# Minibinder design against a TAT pathway signal sequence protein

The target was a Halorientalis protein annotated as a TAT (twin-arginine translocation) pathway signal sequence.

Target sequence: MSIACESDDMDSEFTRRRALRLGAVTASVGAVGSVAGCNSIPFLGGGGKTLAYNNALFAPGDVPGTDEGYVFTYSDYEILRNNEDNLENGTATYEDDTESFPFEQMGVDFDSTDANLAILAVGGHTTGSFEASDVGSSLESNGFSEDGSYSGYTLYAGEERTVGVKDGAAVYATARDTAGYDRGSAVETIVDTKAGEGNRYAETDEEYSALDEHVYDDAVIAVGGTGGLIEFFAGDIENVVGWAISGRIDGGTQYVKSAHVFGSESDANTDAVDQWAQDSSLFADATDLSTSQDGRVVTVEGTGETFGGTGADQG

Starting binder sequence: MSLIFILFLYQRYAKQAAKKYIRLMREIEDDDDDDEEEIKEAMREAIAEADEKLREVVERERR

This is the structural model for those sequences.
Amino acid sequence: MSIACESDDMDSEFTRRRALRLGAVTASVGAVGSVAGCNSIPFLGGGGKTLAYNNALFAPGDVPGTDEGYVFTYSDYEILRNNEDNLENGTATYEDDTESFPFEQMGVDFDSTDANLAILAVGGHTTGSFEASDVGSSLESNGFSEDGSYSGYTLYAGEERTVGVKDGAAVYATARDTAGYDRGSAVETIVDTKAGEGNRYAETDEEYSALDEHVYDDAVIAVGGTGGLIEFFAGDIENVVGWAISGRIDGGTQYVKSAHVFGSESDANTDAVDQWAQDSSLFADATDLSTSQDGRVVTVEGTGETFGGTGADQG
Amino acid sequence: MSLIFILFLYQRYAKQAAKKYIRLMREIEDDDDDDEEEIKEAMREAIAEADEKLREVVERERR
């Protein structure tokens, strides 16, 4: 069985490169559906939290106003709680992250929220230990009205927002004044994409697939995307087509990694990315920075000790 | 300040910048698509403002 993938080169050469990656993740050698893009197999096999949120990321343009790309953010509050002993003030300094829409209107707090994916200026998807009936009662107390159902979610419509809820999960969207945009349709698109009935970013976009290889699988936080909007996050660097930053916790050590995906390997500019990282607040308290290149992707990884490196004022 | 907390603050400010961008894109649709460069500059300013706010928080927390 070969991992035959319809790549640029004869599939045998592509298969060898992909087989080495798949061999590190699975025991199978040979064609892995091959005809699917080579980029989709490595990250689909990851199995971590990164894979989970990728399931909800629709292809740019499936929601009106996202045709030129979009930025997502992902926060994993369960990872924070599980690492409480390795956080300078436990989870206390992170808990106000859930003091905004949708959490406040849903009547959920930090302790009942496991994770949130936000698709900037569109909506998002959150998971937790909450019950749909309790969330629904809270939404109604906050000016929402029940507005039907979709694929097992009970929909609630407010003045400018829609929230779909089931036990342990919510999908939400906000109004925006963009031709063709409808917040109800945006909720349905996110639901369908997560269910495998839409076009996923990770399955349809080679630049996003390359980017995702450089986002931590066990990220407690990730911010990223591809397309025109990432130029506003990636710095004043030519030929960048994708950007992300992610963080992870490993005991008393914290890691942050950025990735810049360039249009081609020859476009990659490690000096510009290194300078960007040195100037960036994202790495301001890192004790080490390491810049490297993997084909058309330039990464910067920074490290820090929770209790000895980067801290806020201890006074 | 921890590296992870800095990222959480950045995410918060990025959400604020995205809201400003969408508002500005609404305005360009009313006038003319020739204003695209002005909108890009406004978005760069919003992100730079978010970064500056993050640096201020980091400096304040060190006290």
């Amino acid at each position: 069985m070969s991992i035959a993938c319809e790549s640029d080169d004869m599939d045998s050469e592509f298969t060898r490169r992909r087989a080495l990656r798949l061999g590190a993740v699975t025991a199978s050698v040979g064609a892995v559906g091959s005809v699917a893009g080579c980029n989709s197999i490595p990250f689909l096999g990851g199995g971590g939290k990164t894979l989970a949120y990728n399931n909800a990321l629709f292809a740019p343009g499936d929601v009106p106003g996202t045709d030129e790309g979009y930025v997502f953010t992902y926060s994993d509050y369960e990872i924070l709680r599980n690492n409480e002993d390795n956080l300078e003030n436990g989870t206390a300094t992170y808990e106000d992250d859930t003091e905004s829409f949708p959490f406040e209107q849903m009547g959920v707090d930090f302790d009942s929220t496991d994770a949130n994916l936000a698709i900037l200026a569109v909506g998002g998807h959150t998971t937790g230990s909450f019950e749909a009936s309790d969330v629904g009662s809270s939404l109604e107390s906050n000016g929402f009205s029940e507005d039907g159902s979709y694929s097992g979610y009970t929909l609630y419509a407010g003045e400018e927002r829609t929230v779909g809820v089931k036990d342990g999960a919510a999908v939400y969207a906000t109004a925006r004044d963009t031709a063709g945009y409808d917040r109800g349709s945006a909720v349905e698109t996110i639901v369908d994409t997560k269910a495998g009935e839409g076009n996923r970013y990770a399955e349809t976009d080679e630049e996003y697939s390359a980017l995702d290889e450089h986002v931590y699988d066990d990220a407690v936080i990730a911010v990223g995307g591809t397309g025109g909007l990432i130029e506003f996050f990636a710095g004043d660097i030519e030929n960048v087509v994708g950007w992300a930053i992610s963080g992870r916790i490993d005991g008393g050590t914290q890691y942050v990694k950025s990735a810049h995906v360039f249009g081609s390997e020859s476009d990659a500019n490690t000096d510009a990315v290194d300078q960007w990282a040195q100037d960036s607040s994202l790495f301001a308290d890192a004790t080490d920075l390491s810049t490297s290149q993997d084909g058309r992707v330039v990464t910067v990884e920074g490290t820090g000790e929770t209790f000895g490196g980067t801290g806020a004022d201890q006074g | 300040m921890s590296l992870i907390f800095i990222l959480f603050l950045y995410q918060r400010y990025a959400k604020q910048a995205a809201k400003k961008y969408i508002r500005l894109m609404r305005e360009i649709e009313d006038d003319d698509d020739d204003d695209e460069e002005e909108i890009k500059e406004a978005m760069r300013e919003a992100i730079a403002e978010a970064d500056e706010k993050l640096r201020e928080v980091v400096e304040r927390e060190r006290r």

All structures and binding outcomes here were predicted from models of the target–binder complex, not measured.

## The binder's N-terminus and first helix

Step 1 made the binder changes Met1Thr, Tyr10Ser and Arg63Asn. Met1 had a backbone hydrogen bond to target Asp285, Tyr10 lay against target Phe233, Trp243 and Leu282, and Arg63 was free. Predicted binding was essentially unchanged, so the starting design remained the current lead. Thr1 added a hydrogen bond to Asp285, perhaps offsetting the packing lost with Ser10.

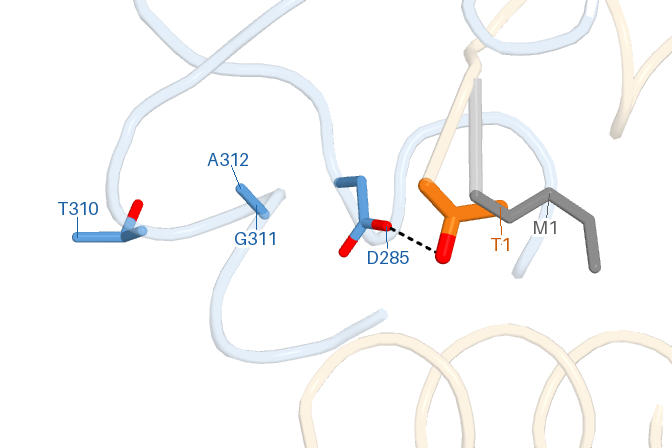
Met1Thr near target Asp285, with the old side chain gray, the new one orange and target residues blue. The close-ups each come from a single predicted structure, whose polar contacts are dashed; the text goes by what most predictions agree on, which may be fewer bonds.

Step 2 combined Met1Leu, Arg12Tyr and Val58Arg. Met1 bonded to target Asp285, Val58 grazed it, and Arg12 formed salt bridges with target Asp96 and Asp97. The variant was predicted to bind about as tightly and was not kept. Tyr12 lost its bridges while Arg58 gained one to Asp285, possibly an even trade.

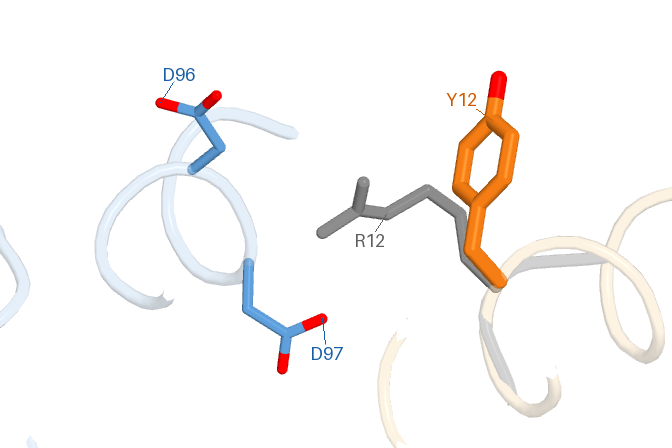
Arg12Tyr beside target Asp96 and Asp97.

Step 3 introduced Phe8Tyr, Arg60His and Glu61Lys. Only Phe8 had engaged the target, in a pocket formed by Ser75, Leu80, Tyr94, Val220 and Ile221. Predicted binding held level, and the current lead stayed. The binder shifted, with Tyr8 against target Tyr94, Asp97 and Ile221, suggesting that a similarly sized ring could be accommodated.

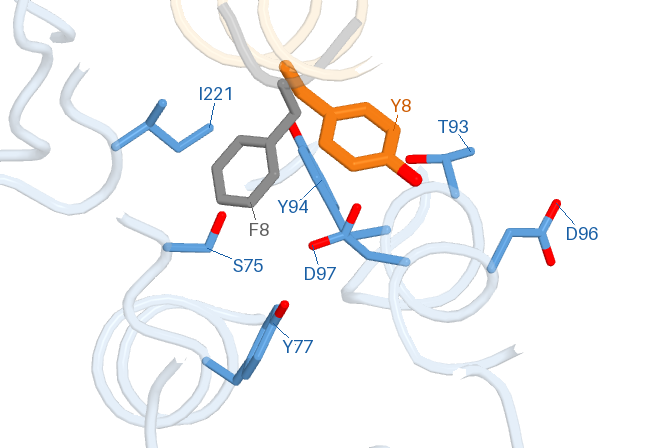
Phe8Tyr among target Tyr94, Asp97 and Ile221.

## The target's strands and the patch around Phe232

Step 4 brought Leu3Ile, Lys40Arg and Ile47Met. Leu3 sat by target Gln254, Val256, Asp285, Ala286 and Thr303. On the second helix, Lys40 met target Phe232, and Ile47 met Phe232 and Phe233. This design was predicted to bind more tightly and became the current lead. The new residues kept nearly the same partners, while binder Ser2 and Gln11 gained hydrogen bonds to target Asp285 and Asp97. A slightly different seating may explain the gain.

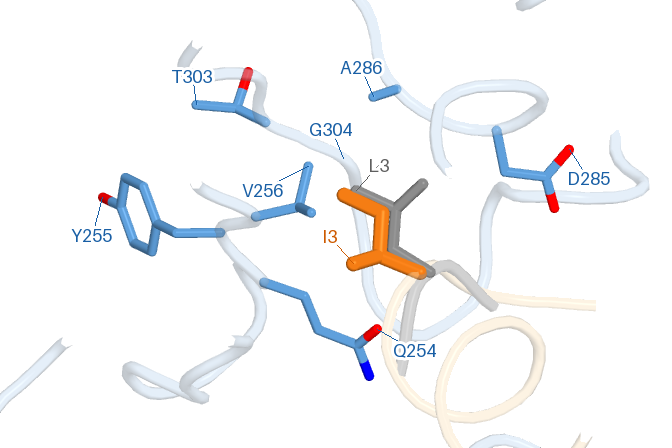
Leu3Ile near target Gln254, Val256, Ala286 and Thr303.

Step 5 added Ser2Thr, Leu7Met and Ala18Leu. Ser2 hydrogen-bonded to target Gln254 and Asp285, Leu7 touched target Ile221, Ile245 and Val256, and Ala18 touched target Leu120. Tighter binding was predicted, and all three changes were carried forward. Thr2 kept the Gln254 bond, Met7 exchanged Val256 for target Ser246 and Gly247, and Leu18 also reached target Leu229 and Phe233. Fuller coverage of nonpolar surface probably helped.

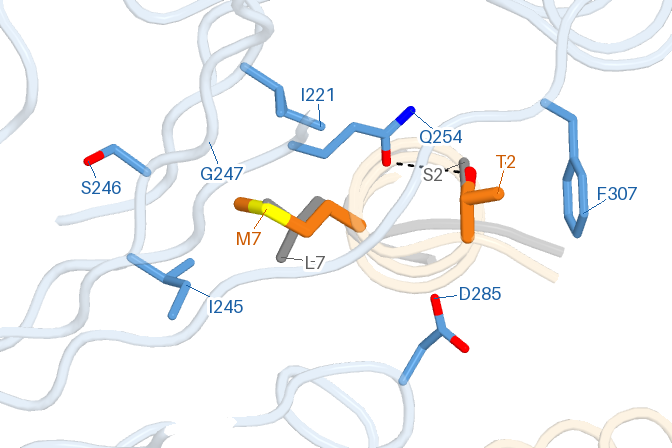
Leu7Met and Ser2Thr with target Ile221, Ile245, Ser246, Gly247 and Gln254.

Step 6 tested Ile4Ala, Arg55Ala and Arg62Ser. Ile4 nestled among target Val220, Gly247, Arg248, Ile249 and Gln254, while Arg55 and Arg62 bonded to the target backbone at Asp279 and Ala284. The result was predicted to bind far more weakly and was dropped. Ala4 retained only its backbone bond to Gln254, and both arginine bonds vanished. Emptying the pocket and loosening the second helix could both have contributed.

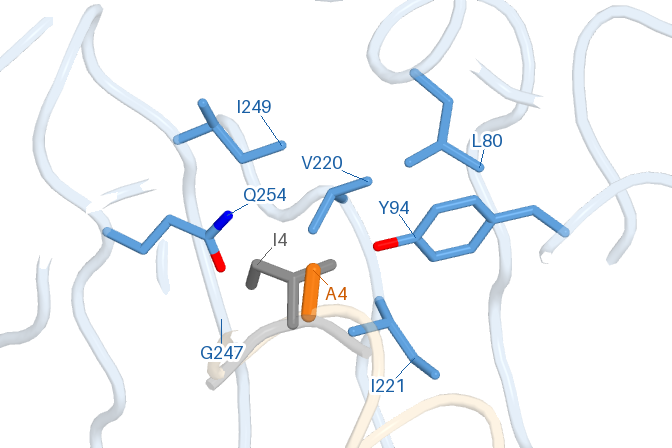
Ile4Ala with target Val220, Gly247, Ile249 and Gln254.

Step 7 comprised Ile4His, Phe8Trp and Gln11Arg. Ile4 and Phe8 occupied their pockets, and Gln11 hydrogen-bonded to target Thr73 and Ser75. Predicted binding was much weaker, leaving the current lead in place. Each new residue made fresh polar contacts, but binder Thr2 and Ile3 lost their bonds to target Gln254. The bulkier groups may have strained the fit, and burying polar histidine may have been costly.

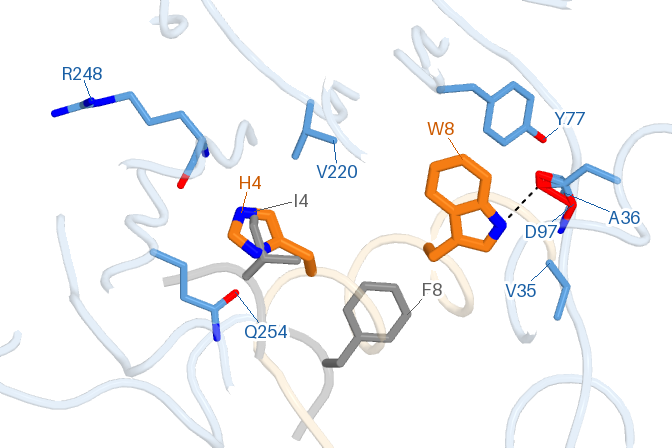
Ile4His and Phe8Trp near target Tyr77, Asp97, Val220, Arg248 and Gln254.

Step 8 involved Thr2Lys, Met47Trp and Arg55Val. Thr2 bonded to target Gln254, Met47 covered target Phe232 and Phe233, and Arg55 bonded to the target Asp279 backbone. The variant was discarded, being predicted to bind far more weakly. Lys2 turned toward target Glu305 and Thr306, and Val55 touched only target Ser281. Trp47 kept both aromatic partners and added a hydrogen bond, so the polar anchors lost at positions 2 and 55 were plausible causes.

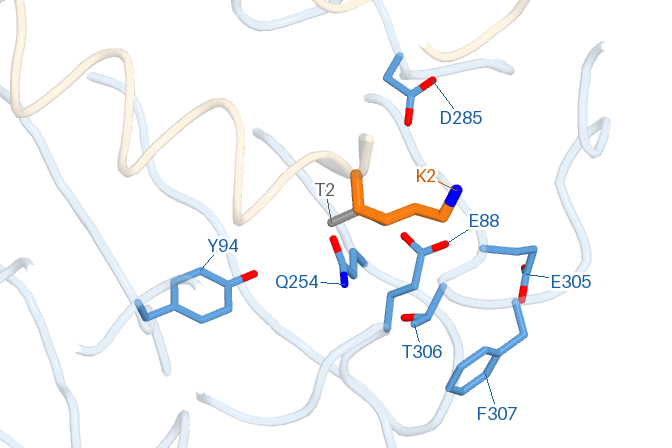
Thr2Lys near target Gln254, Glu305 and Thr306.

## The pocket at target Tyr94 and the loop around Ser281

Step 9 paired Phe8Trp with Arg40Phe and Asp51Glu. Phe8 filled its pocket, Arg40 formed a salt bridge with target Glu231, and Asp51 hydrogen-bonded to target Ser281. Much weaker binding was predicted, and none was kept. Glu51 preserved those bonds, but Phe40 lost the bridge and Trp8 withdrew from target Ser75, Leu80 and Ile221. As in step 7, tryptophan may have been too large.

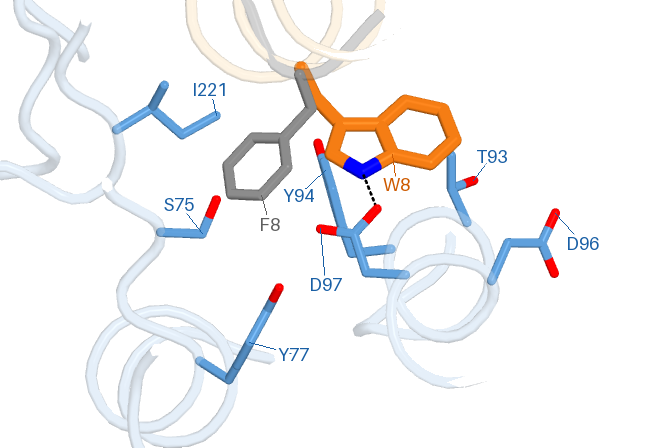
Phe8Trp with target Thr93, Tyr94, Asp97 and Ile221.

Step 10 applied Tyr10Val, Lys15Arg and Arg55Gln. Tyr10 contacted target Phe233 and Leu282, Lys15 touched target Thr73, and Arg55 held the target Asp279 backbone. The design was predicted to bind more weakly and was set aside. Arg15 gained a salt bridge to target Asp97, but Val10 lost Phe233 and Gln55 lost the backbone bond. Since serine had been tolerated at position 10, position 55 seemed the likelier cause.

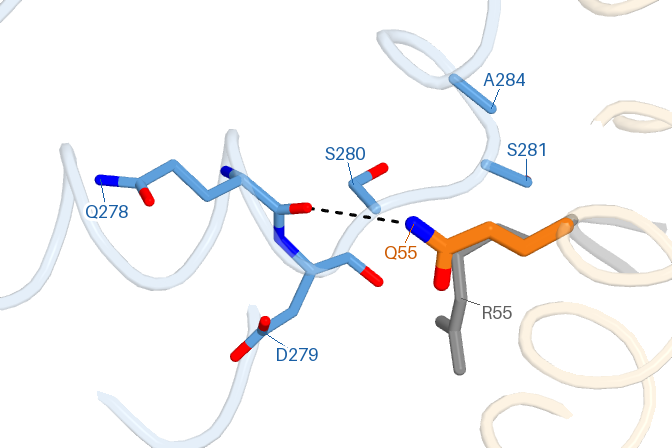
Arg55Gln beside target Asp279, Ser280 and Ser281.

Step 11 made Phe8Leu, Lys15Asn and Val58Leu. Phe8 reached target Leu80 and Ile221 within its pocket, Lys15 met target Thr73, and Val58 rested on target Ala284 and Asp285. Predicted binding fell steeply, so the current lead stood. Leu8 touched only target Thr93 and Tyr94, and the other new residues made glancing contact. Leucine probably filled the pocket less well than a six-membered ring.

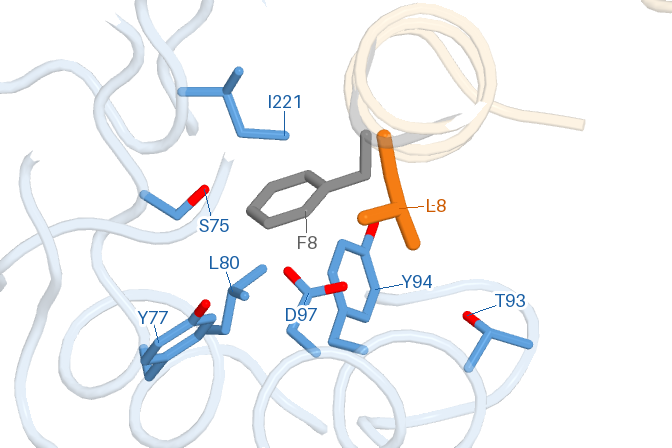
Phe8Leu with target Leu80, Thr93, Tyr94 and Ile221.

Step 12 combined Arg26Asn, Asp51Asn and Val58Ala. Arg26 touched target Asp177, Asp51 bonded to target Ser281, and Val58 lay on target Ala284 and Asp285. The variant was predicted to bind about equally well and was not adopted. Asn26 still met Asp177, Ala58 made only slight contact, and Asn51 kept the Ser281 bonds while adding one to the target Asp279 backbone. Position 51 apparently did not need a charge.

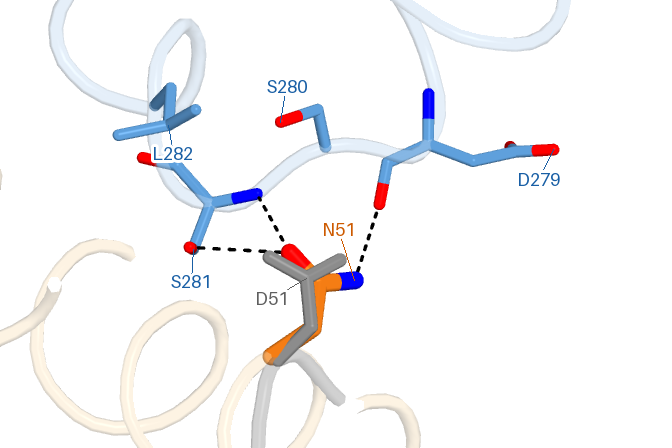
Asp51Asn with target Asp279, Ser280 and Ser281.

## The flanks of the binder's helices

Step 13 introduced Ile4Thr, Ile6Met and Leu18Gln. Ile4 filled the pocket at target Val220 and Ile249, Ile6 brushed the loop around target Leu282, and Leu18 spanned target Leu120, Leu229 and Phe233. This combination was predicted to bind far more weakly and was dropped. Met6 met target Ser281, but Thr4 lost Ile249 and Gln18 retained only Leu120. Polar groups probably suited these nonpolar sites poorly, despite a new bond from Thr4 to target Gln254.

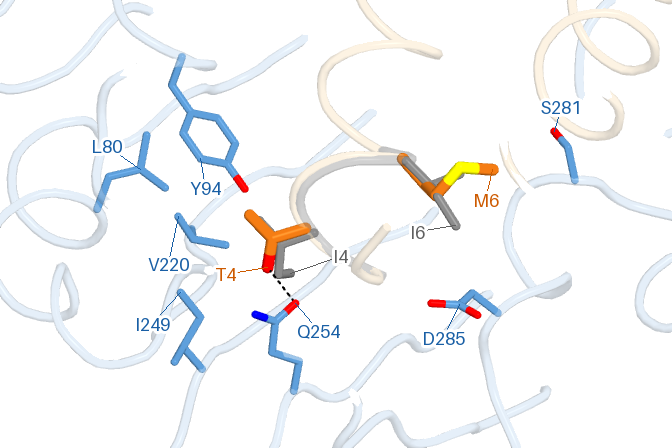
Ile4Thr and Ile6Met near target Val220, Ile249, Gln254 and Ser281.

Step 14 tested Gln16Asp, Ala17Phe and Ile39Val, at positions with no lasting target contact. The design was predicted to bind more tightly and became the current lead. Phe17 now lay against target Phe232, while Asp16 and Val39 stayed clear. Binder Lys19 also no longer sat close to the like-charged target Arg161. Added aromatic packing and reduced repulsion may both have helped, although neither was isolated.

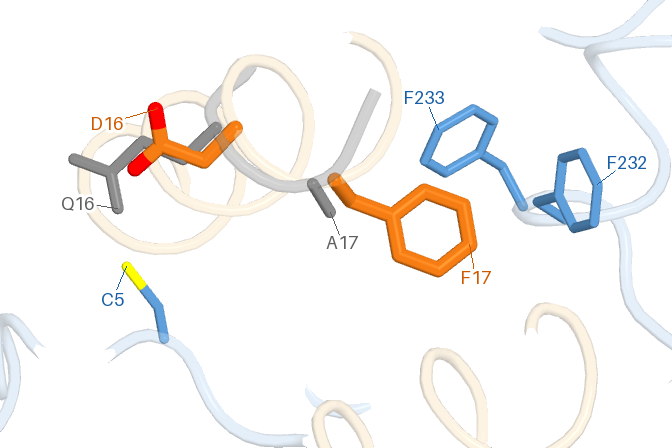
Ala17Phe and Gln16Asp with target Phe232 and Phe233.

Step 15 brought Phe5Glu, Tyr10Ala and Arg62Met. Phe5 lay along target Thr93 and Tyr94, Tyr10 met target Phe233 and Leu282, and Arg62 bonded to the target Ala284 backbone. Weaker binding was predicted, and the changes were discarded. Glu5 gained a hydrogen bond to Thr93, but Ala10 and Met62 scarcely reached the target. Losing two rings and a backbone bond together probably outweighed that gain.

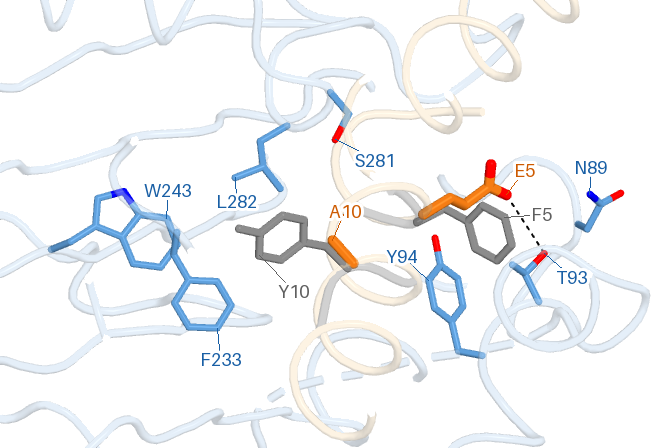
Phe5Glu and Tyr10Ala near target Thr93, Tyr94, Phe233 and Leu282.

Step 16 comprised Tyr10Glu, Arg55Lys and Glu61Val. Tyr10 contacted target Phe233 and Leu282, Arg55 now bonded to the target backbone at Gln278 and Ser280, and Glu61 was free. The variant was predicted to bind more weakly and was not kept. Glu10 traded Phe233 for a bond to target Ser281, and Lys55 bonded to the target Asp279 backbone instead. Lysine may have gripped this loop less well than arginine's broad guanidinium group.

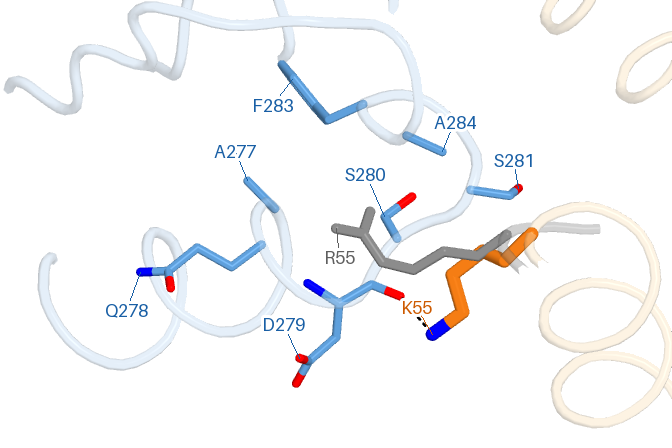
Arg55Lys with target Gln278, Asp279, Ser280 and Ser281.

## The final design and the target's preferences

The best design came from step 14 and carried the changes of steps 4, 5 and 14. It was predicted to bind far more tightly than the starting design, with a confidently modeled interface.

Final binder sequence: MTIIFIMFLYQRYAKDFLKKYIRLMREIEDDDDDDEEEVREAMREAMAEADEKLREVVERERR

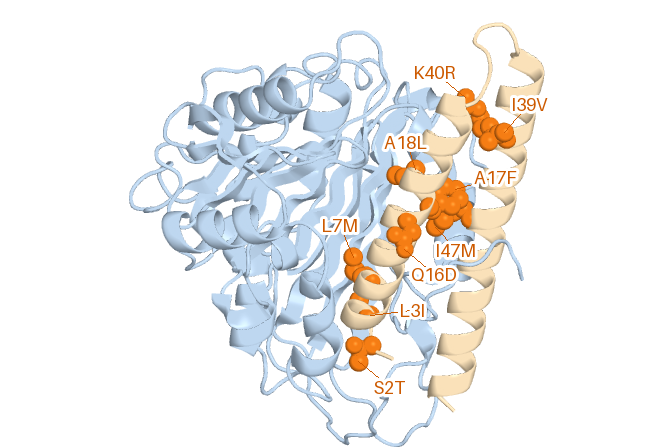
The final complex, with the target pale blue, the binder pale orange and side chains that differ from the start as orange spheres.

Because changes always came in groups, preferences at single positions remained inferences. The predictions favored a nonpolar core on the binder's first helix: Ile3 and Ile4 near target Gln254, Met7 against target Ile221 and Ile245, and phenylalanine or tyrosine at position 8 beside target Tyr94. They also favored covering target Phe232 and Phe233 with binder Phe17, Leu18 and Met47.

Around this core, the favored designs kept a small hydroxyl side chain at position 2 for target Gln254, Gln11 for target Thr73 and Ser75, and a basic residue at 40 near target Glu231. Along the target loop around Ser281, they used aspartate or asparagine at 51 and arginine at 55 and 62.

The predictions argued against small or polar residues at binder position 4, tryptophan or leucine at 8, glutamine at 18 and replacing Arg55. New hydrogen bonds or salt bridges generally did not make up for lost packing.